The target is an Hpt domain-containing protein from Phenylobacterium.

Target sequence: MKMSSPGDAGRVDFGFLDRLAAGDRGLMREVLEIFLEEAEGWKARLGDGRGPEAADVIHTLKGSGRAVGAHALGDLCEDWEMGEFEEVDGILLELAQAEAEIRDWLAG

Starting nanobody, numbered sequentially along the chain: EVQLVESGGGLVQPGGSLRLSCAASGGTFSNYWMGWFRQAPGKEREFVAAISWRSGSTAYADSVKGRFTISADNSKNTAYLQMNSLKPEDTAVYYCAKGFFRFFDDWGQGTLVTVSS

Backbone model:
């Protein structure tokens, strides 16, 4: 069974989200569950990053990632928006890692 | 592309009421949050209120609790801010915003509310 370590969790800053939720763990759970639900749609619409929805998806993912404490995900999305790279593989990998951490948090 | 258009601003006397509207288009909103922020001249933009489209849960800045009510009409993709018992310190440009939880990254153009005798 996996256990999350304080401050060593990697991709998601749960302490940041806890502060935004003013310690309301029910609210944190709801927010994280919605994030996981939306992530399926983001991945489908993003595809290989070359379709007409890519910019809108990346914009939304940037803000949503930052809102849950996925700071690196938000930064990658911003870099993509600035034209630093064109491929979305790194963004999708970061999202998958964030999702895994969120699922682990919700299970514990 | 998300578009947010505020309306309903104007001049009102202290103690009066005003209802702001924010029409949203160009995206999906059901799992997102709508918020109202305000910015007085020379001041930083400050949070006023937010509502979850999905659950209807609301949050308010302490300075407006009991006087302002945020609501949403999913069938019209419109959020509202009912402002009662208005005070001169409520004078500001009010901005509608869309985001995820407490992070807002789509903004409207703003609507001016002036509370003055």

All structures and outcomes here are computed predictions, not measurements, and real binding may differ.

## Mutant 1

Q: The binder's Asp106, in CDR3, hydrogen-bonds to the target's His59. Does Asp106Pro make the predicted association less stable?

A: Yes, far less stable. Proline keeps no lasting target contact, and the binder's Tyr32 loses its packing on target Thr60. Proline cannot replace the carboxylate's bond and may also distort the loop.

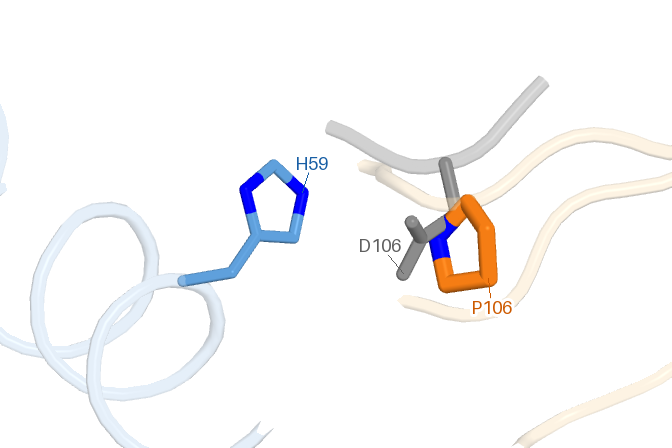
Asp106Pro beside target His59, with the old side chain gray, the new one orange and the target blue. Throughout, dashed lines are the polar contacts of just the one model drawn; only those that persist from model to model count as bonds in the text.

## Mutant 2

Q: In CDR3, Phe101 rests on the target's Leu17, Leu20, Ala21, Leu27 and Val31, while Asp105 contacts its His59 and Gly63. Is Phe101Tyr + Asp105Tyr favourable or unfavourable for predicted binding?

A: Favourable, and this becomes the parent sequence. Tyr101 keeps the hydrophobic contacts and adds a hydrogen bond to Leu20's backbone. Tyr105 retains a backbone bond to His59, lies against target His59, Thr60 and Gly63, and hydrogen-bonds to Ser64. Either swap, or both, could explain the gain.

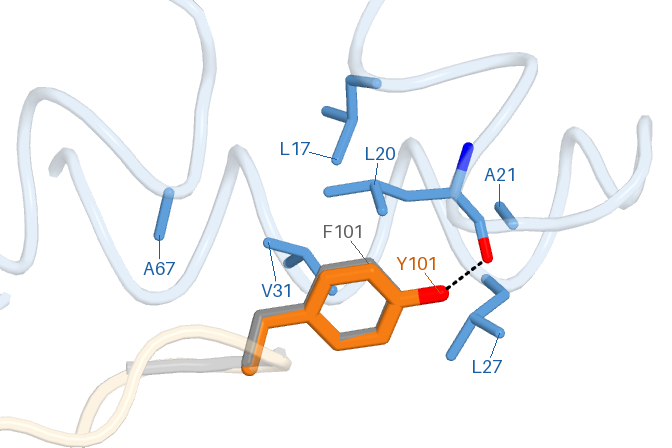
Phe101Tyr among target Leu17, Leu20, Ala21, Leu27 and Val31.

## Mutant 3

Q: In CDR1, Asn31 touches target Ile34 and Tyr32 touches target Thr60. Both hydrogen-bond to the target's Glu38, and Tyr32 also to its Trp42. What verdict would you give Asn31Asp + Tyr32Phe?

A: Unfavourable; predicted binding drops sharply, with no reliable pose. Aspartate may repel Glu38, and phenylalanine lacks the hydrogen-bonding hydroxyl, but their effects cannot be separated.

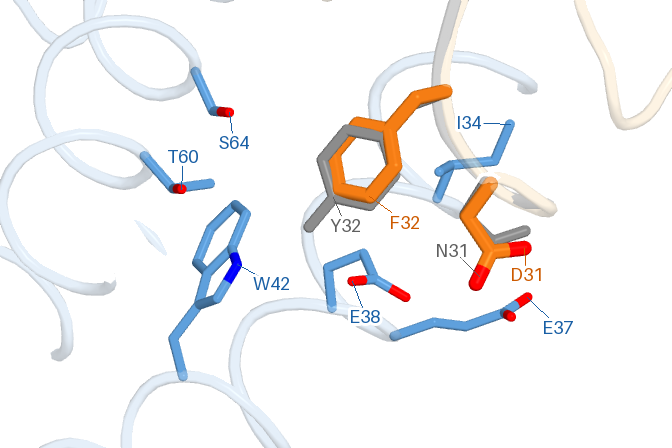
Asn31Asp + Tyr32Phe laid onto the parent's pose near target Ile34, Glu38, Trp42 and Thr60.

## Mutant 4

Q: Arg54, in CDR2, touches target Ile34 and forms a salt bridge with Glu37, while Tyr101 covers the target's leucine-rich patch. Is Arg54Tyr + Tyr101Asn predicted to bind more strongly than the parent sequence?

A: No, much more weakly, and its placement is uncertain. Losing the positive charge, the ring over the leucines, or both may be responsible.

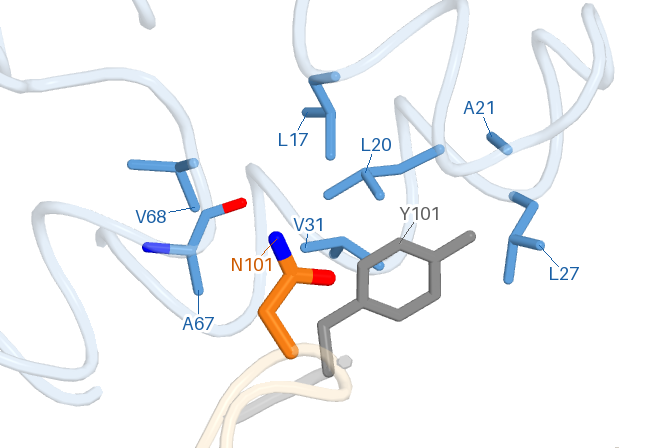
Tyr101Asn laid onto the parent's pose beside target Leu17, Leu20 and Leu27.

## Mutant 5

Q: Tyr105 lies against target His59, Thr60 and Gly63 and hydrogen-bonds to Ser64. Could you please tell me whether Tyr105Phe loses or gains predicted affinity?

A: It gains, becoming the new parent sequence. Phenylalanine keeps the packing and the backbone bond to His59, but drops the Ser64 bond. Perhaps that bond did not repay the cost of taking the hydroxyl out of water.

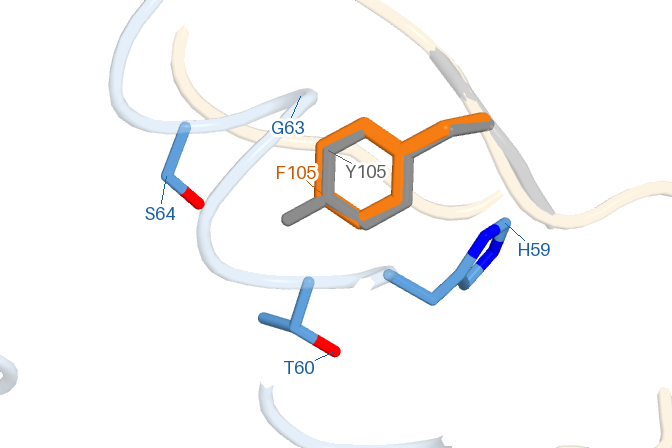
Tyr105Phe against target His59, Thr60, Gly63 and Ser64.

## Mutant 6

Q: Ser55, in CDR2, only grazes target Glu30. Phe100, in CDR3, nestles among target Ile34, Phe35, Ser64, Ala67 and Val68. Does Ser55Asn + Phe100Ser destabilise the modelled association?

A: Yes, greatly, and no convincing pose emerges. Serine would leave a largely hydrophobic pocket unfilled, a plausible cause, though Asn55 may contribute.

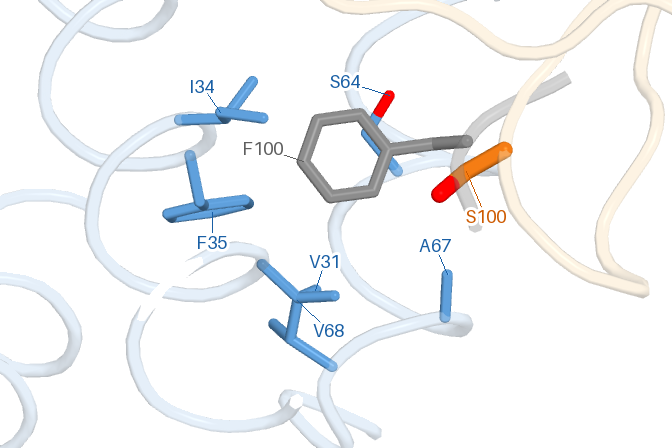
Phe100Ser laid onto the parent's pose among target Ile34, Phe35, Ala67 and Val68.

## Mutant 7

Q: Asn31 now hydrogen-bonds to both Glu37 and Glu38 of the target, and Phe105 covers its His59, Thr60 and Gly63. Is Asn31Ser + Phe105Asp expected to be favourable or unfavourable for binding?

A: Very unfavourable, with no dependable binding position. The pair removes both an amide that donates hydrogen bonds and a ring that packs, so either could be at fault.

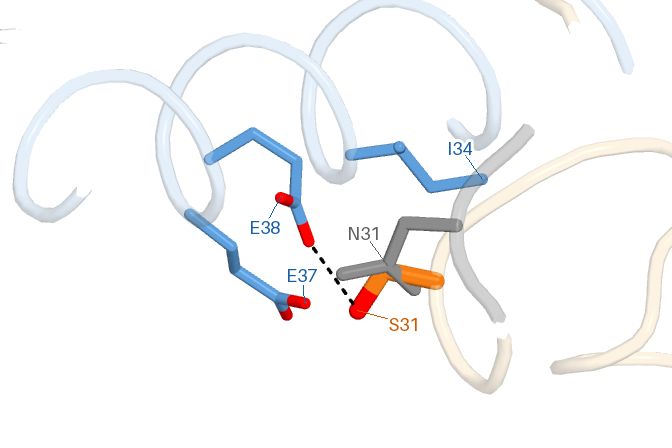
Asn31Ser near target Ile34, Glu37 and Glu38.

## Mutant 8

Q: Asp106 still hydrogen-bonds to target His59. What is your verdict on Asp106Glu?

A: Unfavourable; predicted binding goes down. Glutamate only brushes His59. The charge is unchanged, so the extra carbon probably puts the carboxylate out of position.

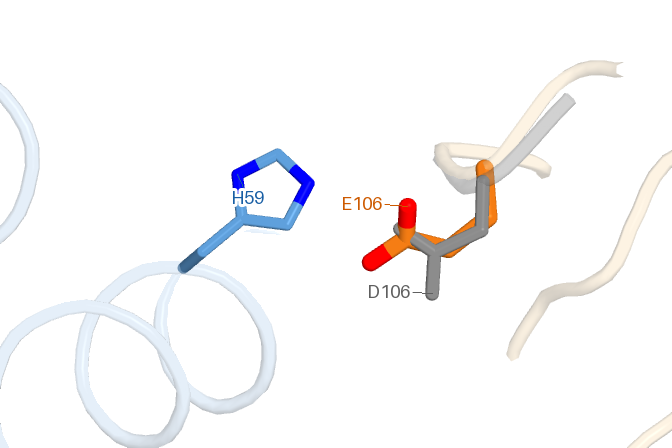
Asp106Glu beside target His59.

## Mutant 9

Q: Tyr32 packs against target Glu38 and Thr60 and hydrogen-bonds to Glu38 and Trp42. Is Tyr32Arg a stronger predicted binder than the parent sequence?

A: No, far weaker, and it cannot be placed with confidence. Arginine could in principle pair with Glu38, but the site seems to need tyrosine's flat ring and a hydroxyl that both donates and accepts hydrogen bonds.

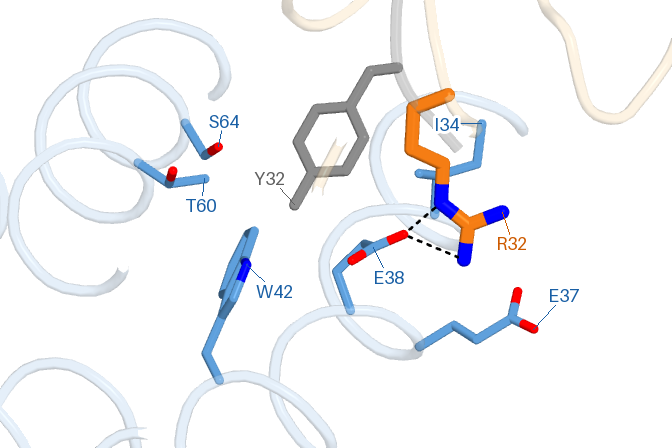
Tyr32Arg near target Glu38, Trp42 and Thr60.

## Mutant 10

Q: Tyr101 covers the leucine-rich patch, and its CDR3 neighbour Phe103 touches target Phe16, Leu20, Arg66 and Ala67. Does Tyr101Gln + Phe103Tyr lose or gain predicted affinity?

A: It loses a great deal. Gln101 merely skims the patch, and Tyr103 gives up Phe16 and Leu20 while picking up target Gly63. The binder's Tyr32 and Phe100 also lose contacts. Added polarity at either position may loosen the wider interface.

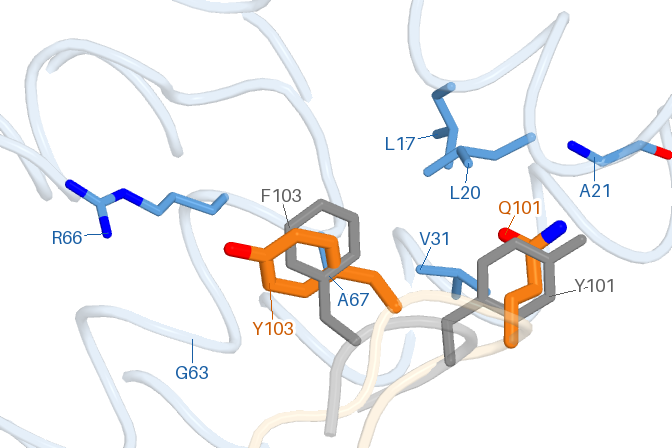
Tyr101Gln + Phe103Tyr near target Leu17, Leu20, Gly63, Arg66 and Ala67.

## Mutant 11

Q: Tyr101 reaches target Leu17 within that patch and hydrogen-bonds to Leu20's backbone. Does Tyr101Met make the predicted association less stable?

A: Yes, much less stable. Methionine still touches target Leu20, Ala21, Leu27 and Val31, but loses Leu17 and the hydrogen bond. Elsewhere, Tyr32 loses its bond to target Trp42 and Phe105 its packing on His59. Hydrophobicity alone seems insufficient; a broad, rigid ring may steady the loop.

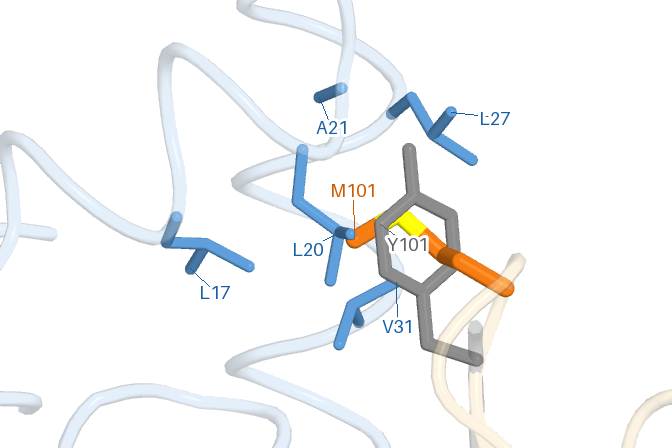
Tyr101Met among target Leu17, Leu20, Ala21, Leu27 and Val31.

## Mutant 12

Q: Asn31 rests on target Ile34 and bonds to Glu37 and Glu38. Is Asn31Ser alone favourable or unfavourable for predicted binding?

A: Strongly unfavourable, leaving no trustworthy pose. Serine is probably too short to engage both glutamates. This swap could account for mutant 7 by itself, so that mutant says little about position 105.

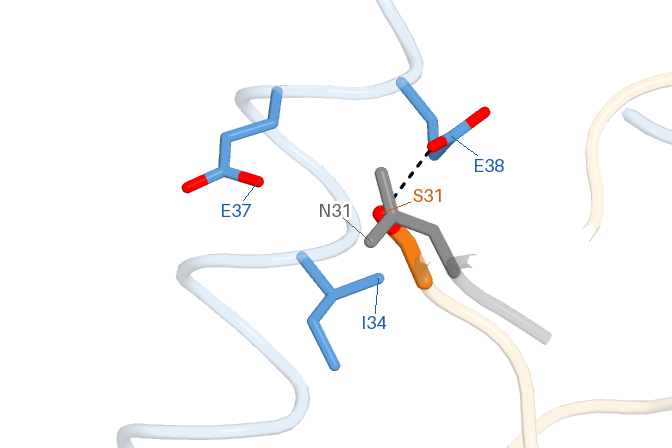
Asn31Ser beside target Ile34, Glu37 and Glu38.

## Mutant 13

Q: Asp106's only target contact is its hydrogen bond to His59. How would you judge Asp106Gly?

A: Unfavourable; predicted binding falls steeply and the pose becomes uncertain. Glycine removes the bonding side chain and may loosen the loop. Together with proline and glutamate, this suggests a need for a precisely placed carboxylate.

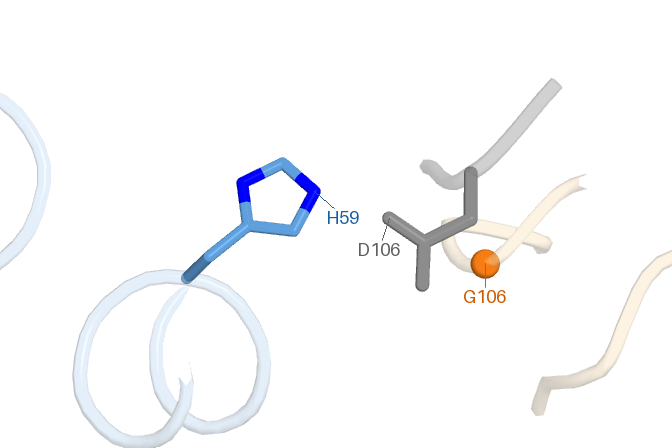
Asp106Gly beside target His59.

## Mutant 14

Q: Trp33, in CDR1, and Arg54 both lean on target Ile34, and Arg54 pairs with Glu37. Is Trp33Lys + Arg54His predicted to bind more strongly than the parent sequence?

A: No, far more weakly, with no well-defined arrangement. Lysine puts a charge beside a hydrophobic residue, and the shorter, mostly neutral histidine is unlikely to keep the salt bridge. Either could matter.

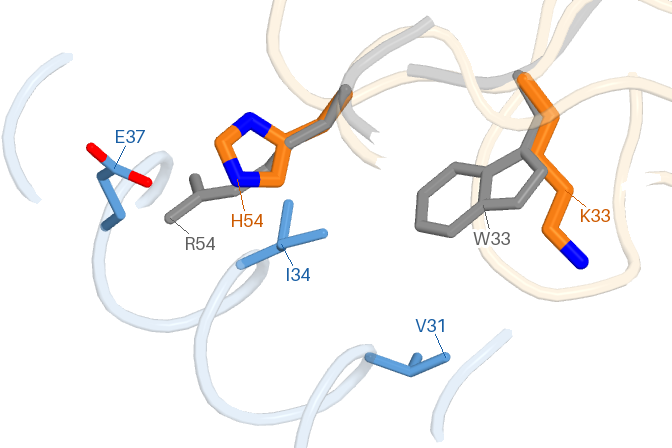
Trp33Lys + Arg54His laid onto the parent's pose near target Val31, Ile34 and Glu37.

## Mutant 15

Q: Phe100 fills the pocket by target Phe35 and Val68, and Phe105 lies over target Thr60 and Gly63. Please say whether Phe100Lys + Phe105Tyr loses or gains predicted affinity.

A: It loses heavily, and no credible pose is found. Mutant 5 already ranks Tyr105 below phenylalanine, but the earlier parent tolerates it. Burying lysine's charge is therefore the likelier main cause.

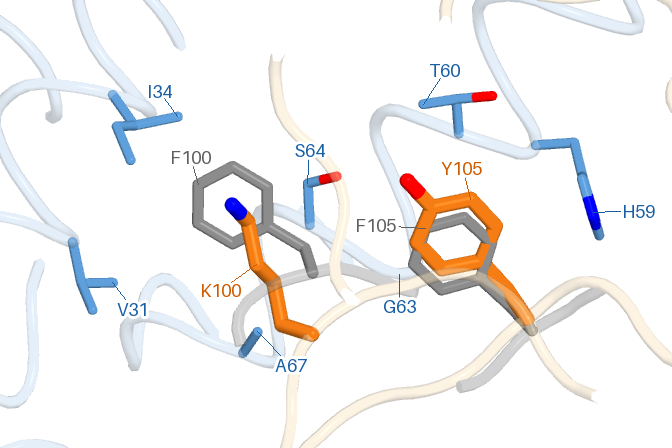
Phe100Lys + Phe105Tyr laid onto the parent's pose near target Ile34, His59, Thr60 and Ala67.

## Mutant 16

Q: Trp33 and Phe100 both press on target Ile34, with Phe100 also reaching Phe35 and Val68. Does Trp33Met + Phe100Ser destabilise the predicted association?

A: Yes, severely, and the binder has no settled position. Losing two rings probably strips away hydrophobic packing. The result echoes mutant 6, though neither isolates Phe100Ser.

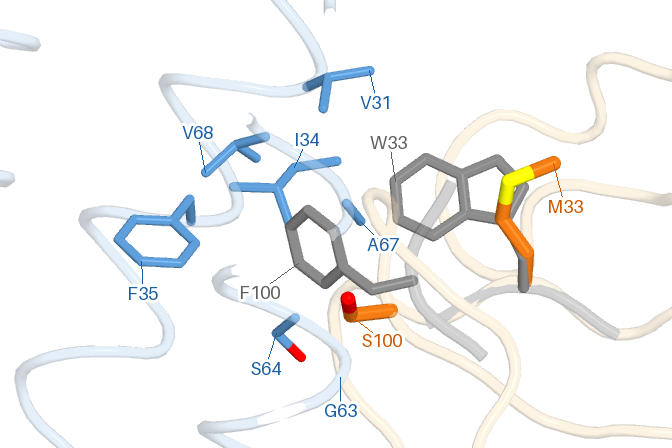
Trp33Met + Phe100Ser laid onto the parent's pose near target Ile34, Phe35 and Val68.

## What this target wants

The best design is mutant 5, carrying Phe101Tyr + Asp105Phe relative to the start. It is predicted to bind far better than the starting nanobody, with a confidently modelled interface.

Final sequence: EVQLVESGGGLVQPGGSLRLSCAASGGTFSNYWMGWFRQAPGKEREFVAAISWRSGSTAYADSVKGRFTISADNSKNTAYLQMNSLKPEDTAVYYCAKGFYRFFFDWGQGTLVTVSS

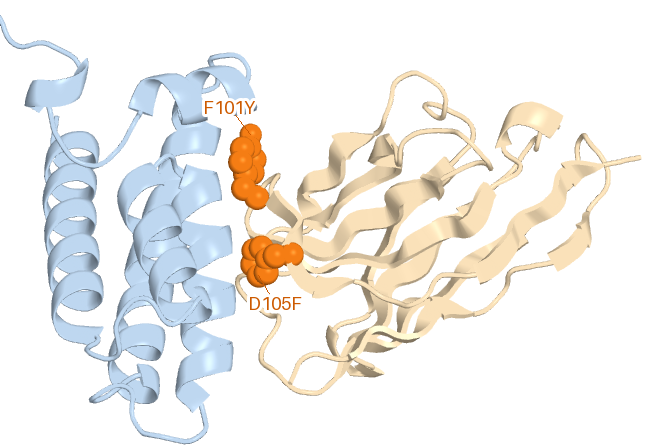
The final complex, with the target pale blue, the binder pale orange and the side chains of Phe101Tyr + Asp105Phe as orange spheres.

The predictions favour an aromatic CDR3 spread across the target's helices. Tyr101 covers the patch around target Leu20, and phenylalanine beats tyrosine at 105, over target His59, Thr60 and Gly63. Phe100 fills the pocket by target Phe35 and Val68, and Phe103 meets target Phe16 and Leu20, although these two are changed only alongside other residues.

Around these rings, the predictions favour closely fitted polar groups: Asn31 for target Glu37 and Glu38, Tyr32 for Glu38 and Trp42, and Asp106 for His59. Trp33 on target Ile34 and Arg54 paired with Glu37 also look worth keeping, again on evidence from double swaps only.

The modelled results argue against replacing interface rings with small, flexible or charged side chains, and against changing the reach of the hydrogen-bonding residues, even by a swap as mild as aspartate to glutamate.